Student: Here are the two sequences.

Target, a DALR anticodon binding domain-containing protein: MLSKAPQGQLLLDLADSMSTKGTKSGTFVMYNCARLATLFEGYQRGVDQGLYPTFPPVSSLDFSLLREEGEWLLLFNSVLPFPDLLSQTTALDAARTEMVCKFLVQLSMDFSSYYNRVHILGEPRPHLFGQMFARLQLLRAVQEVLHAGLATLGLPPLSYL

Starting minibinder: EEEEEEEEELRKLFRELRRIIKEKIKKGEDKKDLNYPALLLLIAYLTKDPEEKKEVIEKAKERIEEIKKKIKKKKQ

Computed backbone of the complex, before any changes:
């Protein structure tokens, strides 16, 4: 039995399991992880091109600029369930696996809806950077929650398309 | 051991914030004052650097305590 083939088959099996009650749900989660990676690559390219400033310290960010309903939905769906749902002390059983899968699908749906409507990397004007940075920090946190949830399921983090 | 105590404190802060969120939802109150501590707690949970994590946890605690004091004043 080759370790390479079992790992690849495990990833496909988990993705299929996540989509058991909904078509391609596991693929949808992974797709949105890739969209987030692309977003941060786009930000870094903007910094490299001199369009955007480098990312400021967290203490300087103004999160009151997060006023969209989609931004609040992302925060509350990430904050409310995350630490208790993704307990760090126990192995997953089937019930917890289903709960983690449902959590990741819901978060991915909320991100996708938000990302389709909001331009995160906008015009490189100084008065717009504060909101851009607050949004980028929110979405970095969303990305890390998605990665942590996938890691709990034994899946590697996704960092590319 | 210190990391375990820090994680338990962070979990307590998450539970406390969730309780406040649920009460504001039941009362139909605005939740805007909760966005800053909510994001701070999420950042603290995800931060790998121990010193940054401690700093963010303390900031989150301060913001949550401010919110609790405001709720207490309104009830009086």
């Amino acid at each position: 039995m080759l370790s390479k083939a079992p790992q690849g088959q495990l990833l496909l099996d988990l993705a299929d399991s996540m989509s058991t009650k909904g078509t391609k749900s596991g693929t949808f989660v992974m797709y949105n992880c890739a969209r987030l990676a692309t977003l941060f690559e786009g930000y870094q390219r903007g910094v490299d091109q001199g369009l955007y400033p480098t990312f400021p310290p967290v203490s300087s960010l103004d999160f009151s600029l997060l006023r969209e309903e989609g931004e609040w939905l992302l925060l509350f769906n990430s904050v409310l369930p995350f630490p208790d749902l993704l307990s760090q002390t126990t192995a997953l059983d089937a019930a917890r696996t289903e709960m983690v899968c449902k959590f990741l699908v819901q978060l991915s749906m909320d991100f996708s809806s938000y990302y389709n409507r909001v331009h995160i990397l906008g015009e490189p004007r100084p008065h717009l950077f504060g909101q851009m940075f607050a949004r980028l920090q929110l979405l970095r946190a969303v990305q890390e929650v998605l990665h942590a949830g996938l890691a709990t399921l034994g899946l590697p983090p996704l960092s590319y398309l | 051991e210190e990391e375990e105590e820090e994680e338990e404190e962070l979990r307590k802060l998450f539970r406390e914030l969730r309780r406040i969120i649920k009460e504001k939802i039941k009362k139909g109150e605005d939740k805007k004052d909760l966005n800053y501590p909510a994001l701070l707690l999420l950042i603290a949970y995800l931060t790998k650097d121990p010193e940054e994590k401690k700093e963010v946890i303390e900031k989150a605690k301060e913001r949550i305590e401010e919110i609790k004091k405001k709720i207490k004043k309104k009830k009086q």

Where do they meet?

Tutor: On a mostly helical, largely hydrophobic target surface that includes Phe63, Trp72, Leu75, Phe76, Val79, Leu80, Leu138 and Ala141, with acidic Asp84 and Glu144 nearby. The binder presents its first two helices, and its Arg18 forms a salt bridge with target Asp84. Every structure and outcome here reflects a model's prediction of the interface, not a laboratory measurement. Each candidate is built on the best design so far and compared with it.

Student: What does p.Leu42Lys do in the binder's second helix?

Tutor: It is predicted to impair binding. Leu42 rests against target Ala141, and with lysine the model cannot place the binder reliably. A charge probably suits this nonpolar spot poorly.

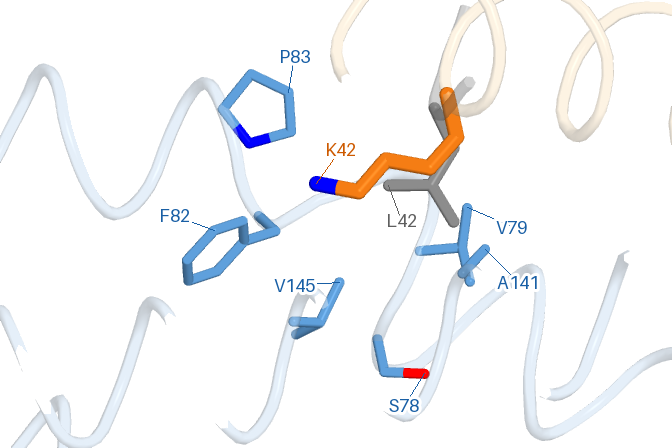
The p.Leu42Lys site near target Val79, Phe82 and Ala141, with the old side chain gray, the new one orange and target residues blue. Here and below, any dashes link polar atoms that lie close in one sampled model; the text counts only contacts that most of the models share.

Student: And the same substitution one turn earlier, p.Leu39Lys?

Tutor: Also a predicted loss. Leu39 sits among target Phe63, Leu75 and Leu138, where burying a charge is likely costly. No dependable pose emerges, and the starting design stays.

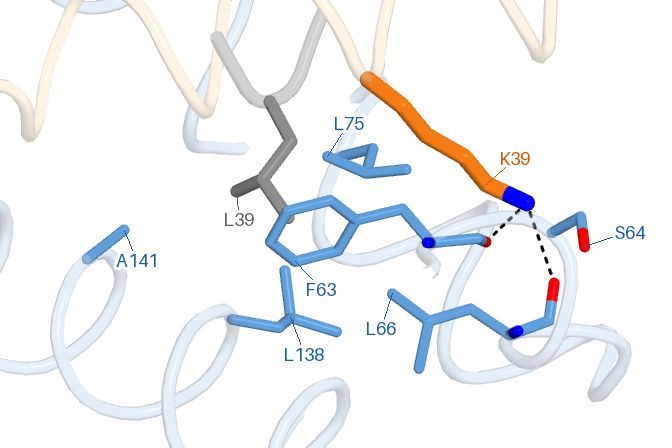
The p.Leu39Lys site with target Phe63, Leu75 and Leu138.

Student: How does p.Lys32Gly fare?

Tutor: The calculation favors it, making it the best design so far. Lys32 only grazes target Arg67 and Trp72, and glycine has no lasting contact. Removing a positive charge near Arg67 may help, but the contacts do not establish why.

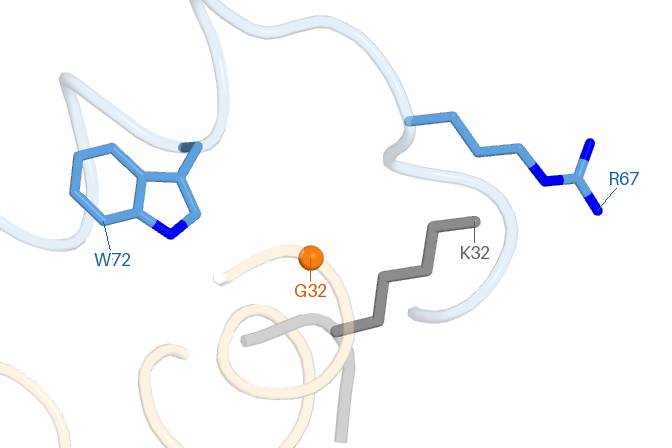
The p.Lys32Gly site with target Arg67 and Trp72.

Student: What about p.Ala38Asp?

Tutor: It is expected to reduce affinity sharply. Ala38 lies against target Leu75 and Phe76, which offer a carboxylate nothing to compensate for shedding water. That may be why the pose becomes uncertain.

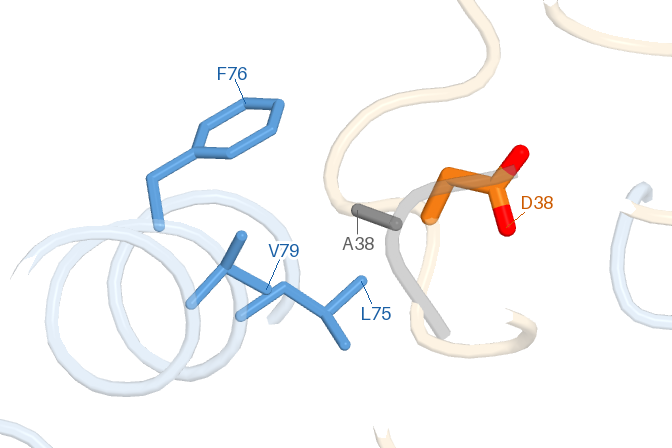
The p.Ala38Asp variant laid onto the earlier design's pose, with target Leu75, Phe76 and Val79.

Student: And p.Leu40Val?

Tutor: The modelled interaction gets weaker. Leu40 touches target Phe63, and the valine version has no convincing placement. Valine's shorter reach or lower helix propensity could be responsible.

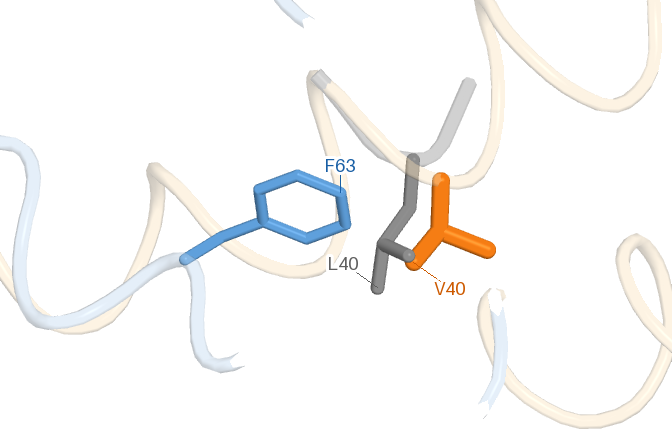
The p.Leu40Val site with target Phe63.

Student: What happens with p.Lys31Leu + p.Ala38Leu + p.Leu42Asp?

Tutor: A large predicted loss, with no trustworthy pose. Beforehand, loop residue Lys31 meets target Trp72, Ala38 meets Leu75 and Phe76, and Leu42 meets Phe82, Ala141 and Val145. Another charge at 42 is a plausible culprit, but so is crowding at 38.

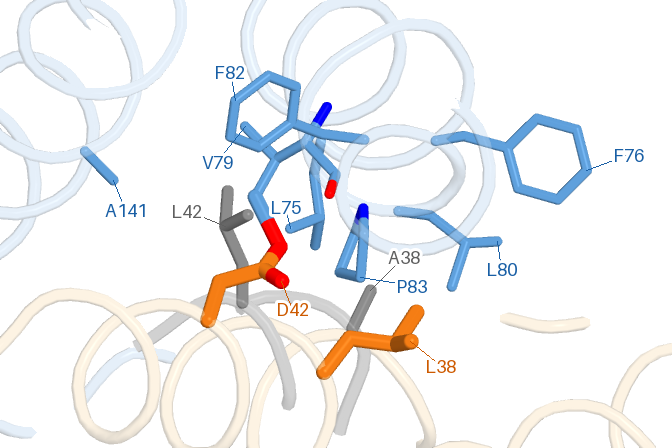
The p.Leu42Asp and p.Ala38Leu sites with target Leu75, Phe76, Phe82 and Ala141.

Student: What does p.Leu39Met give?

Tutor: It is predicted to improve binding greatly, and it is carried forward. Met39 retains target Phe63, Leu75 and Leu138 and also reaches Leu66 and Gln137. Like lysine it is long and flexible, but being uncharged, it probably fills the pocket without the same penalty. The predicted gain comes even though binder Leu34 and Ala38 leave Phe76, and Leu42 leaves Ala141.

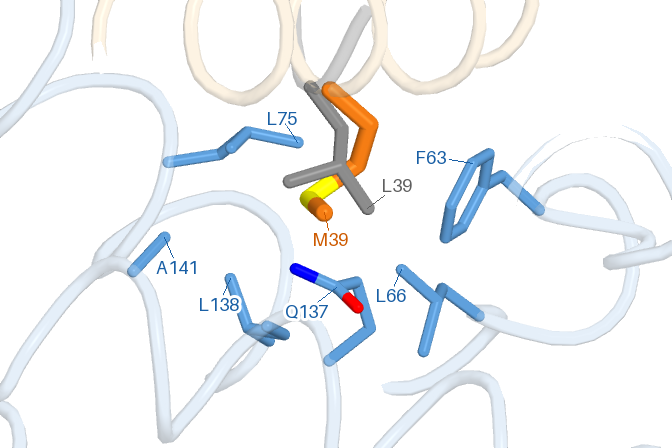
The p.Leu39Met site with target Phe63, Leu66, Leu75, Gln137 and Leu138.

Student: How about p.Ile21Lys + p.Ile43Leu + p.Leu46Trp?

Tutor: The calculation strongly disfavors it. Ile21, in the first helix, covers target Phe76; Ile43 touches Val58, Phe63 and Gln137; and Leu46 touches Phe82, Ala141 and Glu144. Charge, branching and bulk all change together, so the unresolved pose cannot be pinned on any one.

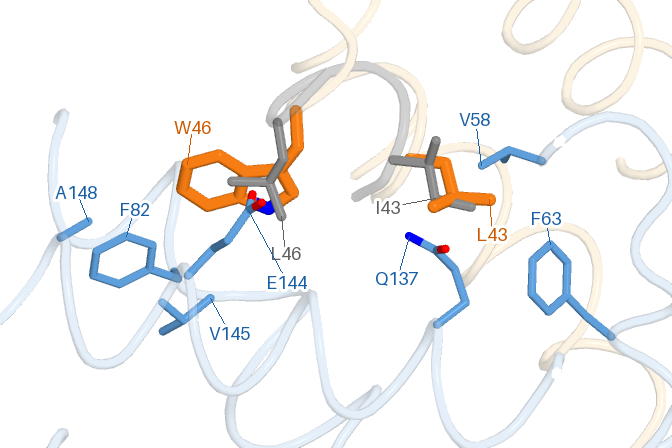
The p.Leu46Trp and p.Ile43Leu sites with target Val58, Phe63, Phe82 and Glu144.

Student: And p.Leu17Phe + p.Ala38Asp?

Tutor: Predicted binding falls steeply, and the placement is again unreliable. Leu17 only brushes target Val79, while Ala38 sits on Leu75. Aspartate at 38 is strongly disfavored alone, so this says little about the phenylalanine.

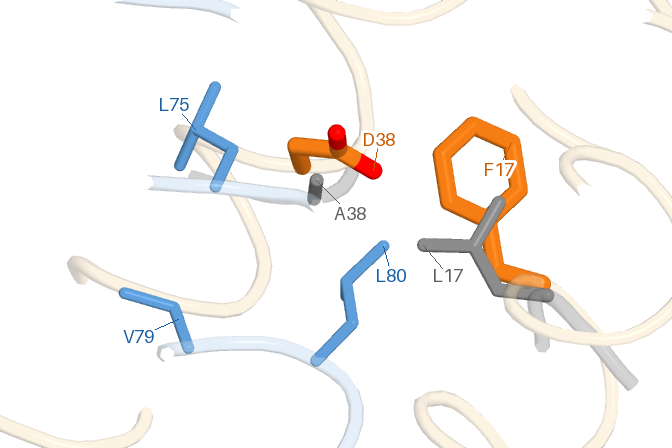
The p.Ala38Asp and p.Leu17Phe sites with target Leu75, Val79 and Leu80.

Student: What about p.Arg18Phe + p.Glu52Trp?

Tutor: The modelled interaction gets much weaker, and no clear pose remains. Arg18 hydrogen-bonds to the backbone of target Val79 and Leu80 and pairs with Asp84, none of which a phenylalanine side chain can do. But Glu52, in the third helix against target Val58, changes too and may contribute.

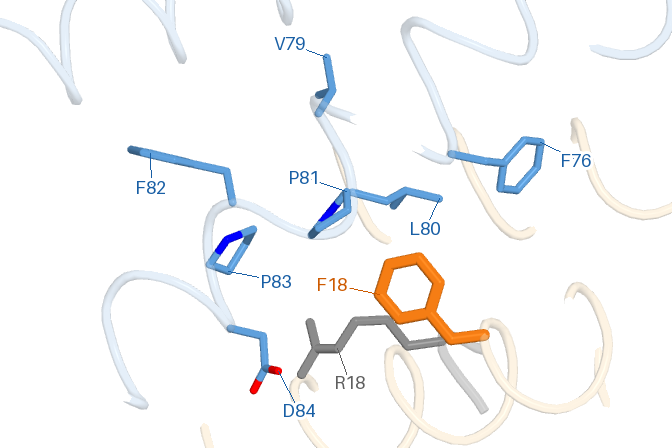
The p.Arg18Phe site with target Val79, Leu80 and Asp84.

Student: What does p.Ile21Lys do by itself?

Tutor: It brings a large predicted loss. Lys21 still touches target Phe76 and adds Trp72, while contacts shift elsewhere: binder Leu34 and Ala38 regain Phe76, but Arg18 stops packing against Leu80 and Leu46 leaves Phe82. Isoleucine is probably the better cover for an aromatic ring; touching more residues need not mean fitting better.

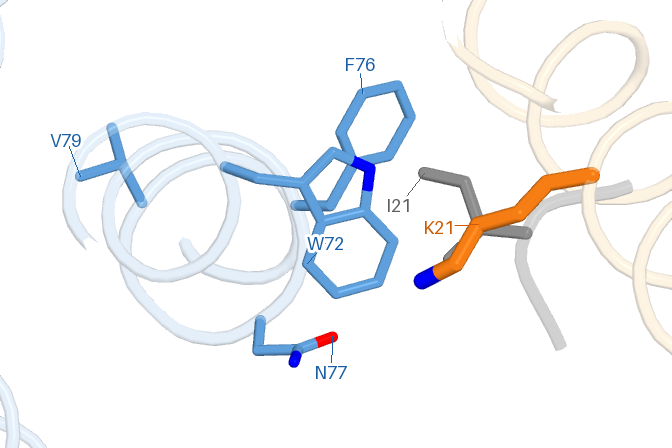
The p.Ile21Lys site with target Trp72 and Phe76.

Student: And p.Glu52Asp?

Tutor: It is expected to reduce affinity. Aspartate keeps the charge but is a methylene shorter, and it no longer holds contact with target Val58. Binder Leu46 also loses Phe82. Reach seems to matter here.

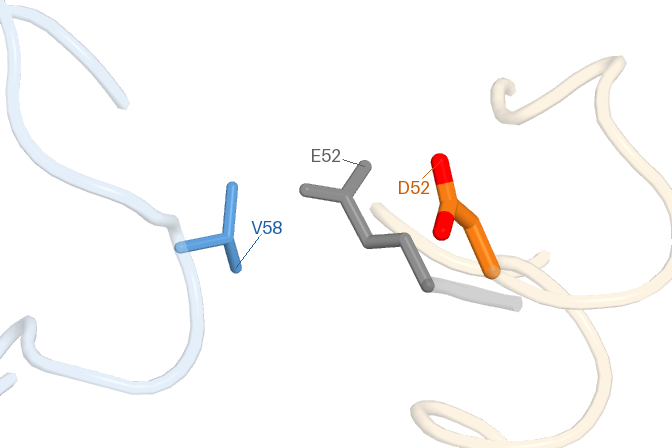
The p.Glu52Asp site with target Val58.

Student: How does p.Leu46Met compare?

Tutor: The calculation disfavors it. Met46 keeps target Ala141 and Glu144 but loses Phe82, while binder Leu40 parts from Phe63 and Glu52 from Val58. Leucine's branched shape may seat this end of the helix better.

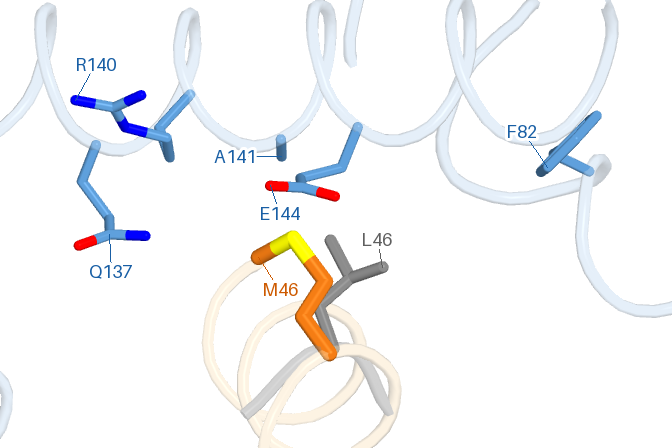
The p.Leu46Met site with target Phe82, Ala141 and Glu144.

Student: What of p.Lys31Glu + p.Tyr45Phe + p.Leu46Gly?

Tutor: Together they are predicted to impair binding. Phe45 extends from target Phe82 to Leu86, Glu144 and Ala148, but Gly46 keeps only a faint touch on Glu144. Glu31 gives up Trp72 and merely skims Phe76, and binder Tyr36 loses its hydrogen bond to the Leu61 backbone. Lost packing may outweigh the additions, though the mutations cannot be judged separately.

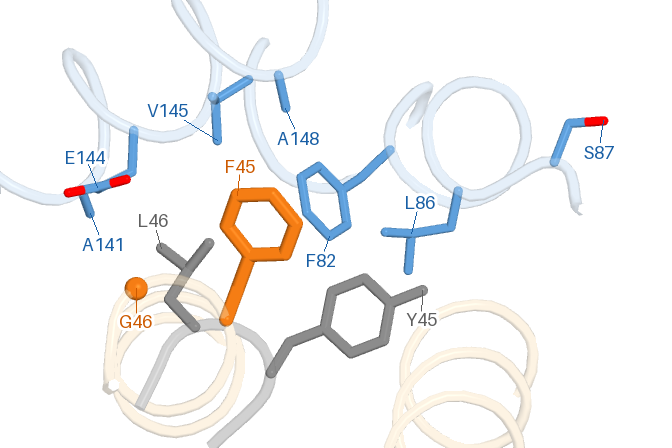
The p.Tyr45Phe and p.Leu46Gly sites with target Phe82, Leu86, Glu144 and Ala148.

Student: And p.Asn35Val + p.Tyr36His?

Tutor: The pair is expected to enhance affinity and becomes the best design so far. Asn35 touches target Leu75 and hydrogen-bonds to the Leu66 backbone; valine trades that bond for packing among Phe63, Leu66, Trp72, Leu75 and Phe76. His36 stays against Asp62 and Phe63, with the backbone hydrogen bond moving from Leu61 to Phe63. Elsewhere, binder Arg18 loses its contacts with Leu80. Valine appears well matched to these greasy neighbors, but the credit belongs to the pair.

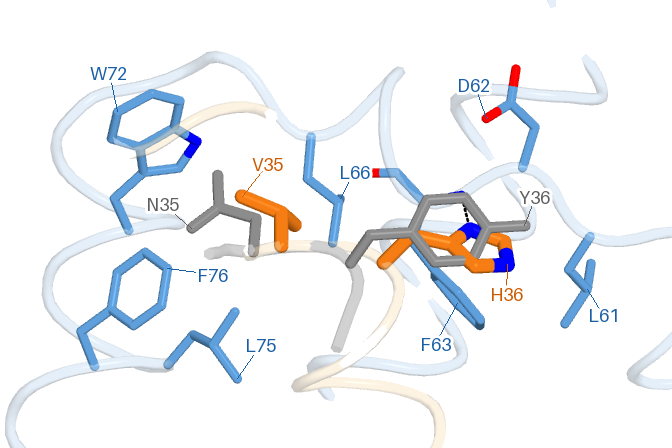
The p.Asn35Val and p.Tyr36His sites with target Asp62, Phe63, Leu66, Trp72 and Leu75.

Student: What comes of p.Met39Ala + p.Leu46Lys?

Tutor: A large predicted loss. Of methionine's target partners, Ala39 keeps only Phe63. Lys46 forms a salt bridge with Glu144 but loses Ala141. The emptied pocket likely matters, though both mutations may contribute, and the new ion pair does not compensate.

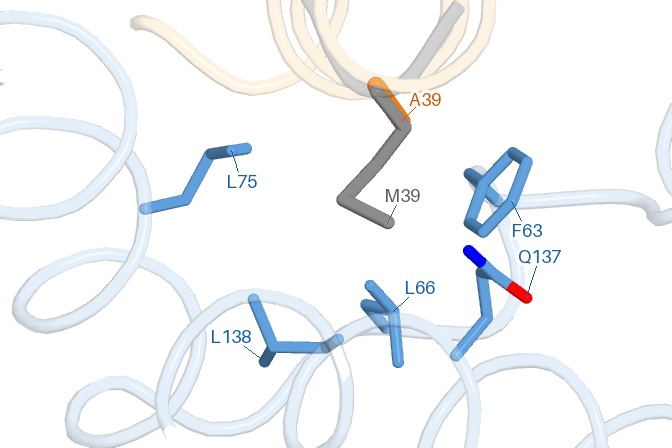
The p.Met39Ala site with target Phe63, Leu66, Leu75, Gln137 and Leu138.

Student: How about p.Leu34Gln + p.Ile43Leu?

Tutor: This candidate is strongly disfavored by the calculation. Polar Gln34 loses leucine's contact with target Phe76, and binder Val35 lets go of that ring too. Leu43 keeps Phe63 and Gln137 but misses Val58. Either loss of hydrophobic packing could be responsible, even with binder Arg18 regaining Leu80.

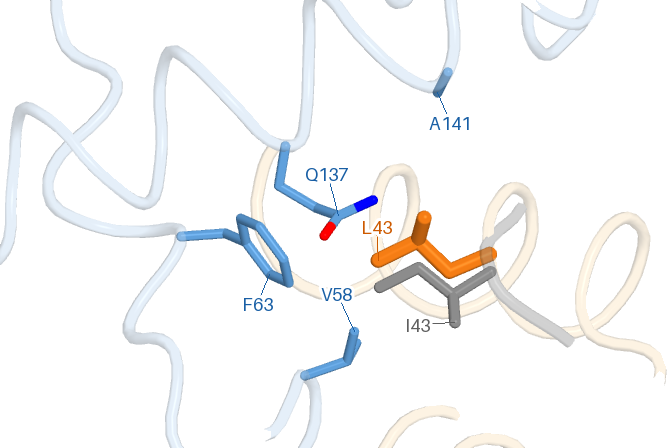
The p.Ile43Leu site with target Val58, Phe63 and Gln137.

Student: And p.Lys31Arg + p.Leu34Val + p.Leu42Val?

Tutor: The modelled interaction gets stronger, so all three are carried forward. Lys31 now lies on target Phe76, whereas arginine rests on Trp72, whose ring can suit a flat guanidinium group. Val34 keeps Phe76, and Val42 keeps Val79 and Leu80, leucine's partners by this stage. Both stay nonpolar, but their unchanged contacts do not explain the result, and no mutation is isolated.

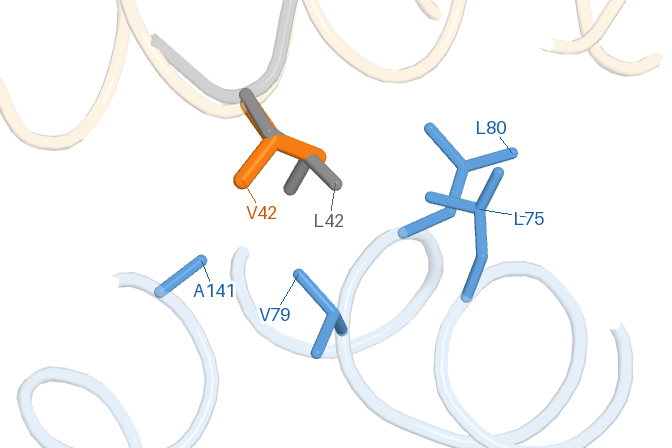
The p.Leu42Val site with target Val79 and Leu80.

Student: What about p.Ile21Lys + p.Leu46Met on this background?

Tutor: It is predicted to impair binding. Lys21 stays on target Phe76, and Met46 adds Arg140 to Ala141 and Glu144. Salt bridges also appear from binder Arg15 to Asp84 and from Arg31 to Glu69. These additions do not explain the decline, although each mutation is also disfavored alone on an earlier design.

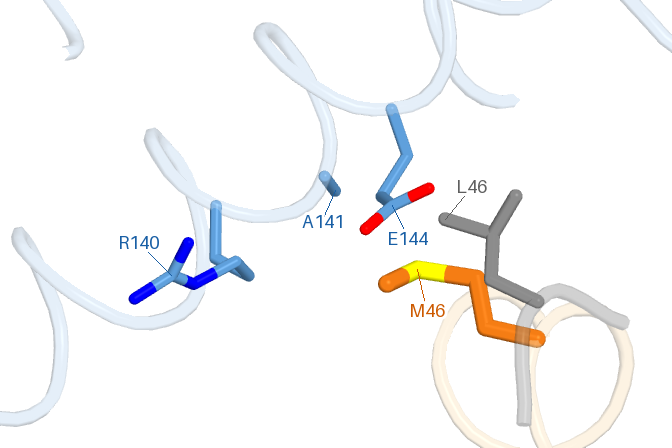
The p.Leu46Met site with target Arg140, Ala141 and Glu144.

Student: Which design is best overall?

Tutor: The one carrying p.Lys31Arg + p.Lys32Gly + p.Leu34Val + p.Asn35Val + p.Tyr36His + p.Leu39Met + p.Leu42Val. Its interface is confidently modelled, and it is predicted to bind far better than the start.

Its sequence: EEEEEEEEELRKLFRELRRIIKEKIKKGEDRGDVVHPAMLLVIAYLTKDPEEKKEVIEKAKERIEEIKKKIKKKKQ

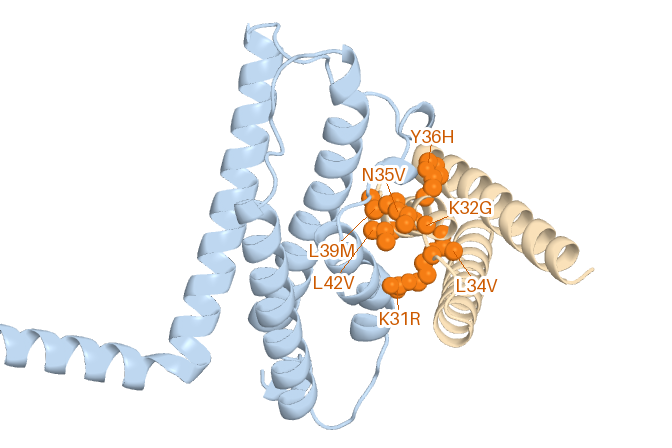
The whole final complex, with the target pale blue, the binder pale orange and side chains that differ from the start as orange spheres.

Student: So what does this target want from a binder?

Tutor: The predictions favor a nonpolar face on the second helix. The clearest preference is methionine at 39, reaching target Phe63, Leu66, Leu75, Gln137 and Leu138. Around it, they favor isoleucine over lysine at 21 against Phe76, alanine over aspartate at 38, leucine at 40 and 46, and glycine over lysine at 32.

Val34, Val35 and Val42 cover the target's hydrophobic patch, His36 bonds to the Phe63 backbone, and Arg31 meets Trp72, though these are favored only in combinations. Arg18, paired with Asp84, and Ile43, against Val58 and Phe63, look worth keeping, but neither is changed alone.

The predictions argue against the charges tried at 21, 38, 39 and 42, and against shortening Leu40 or Glu52. They favor a close hydrophobic fit, and the candidates that add salt bridges while giving up nonpolar side chains are disfavored.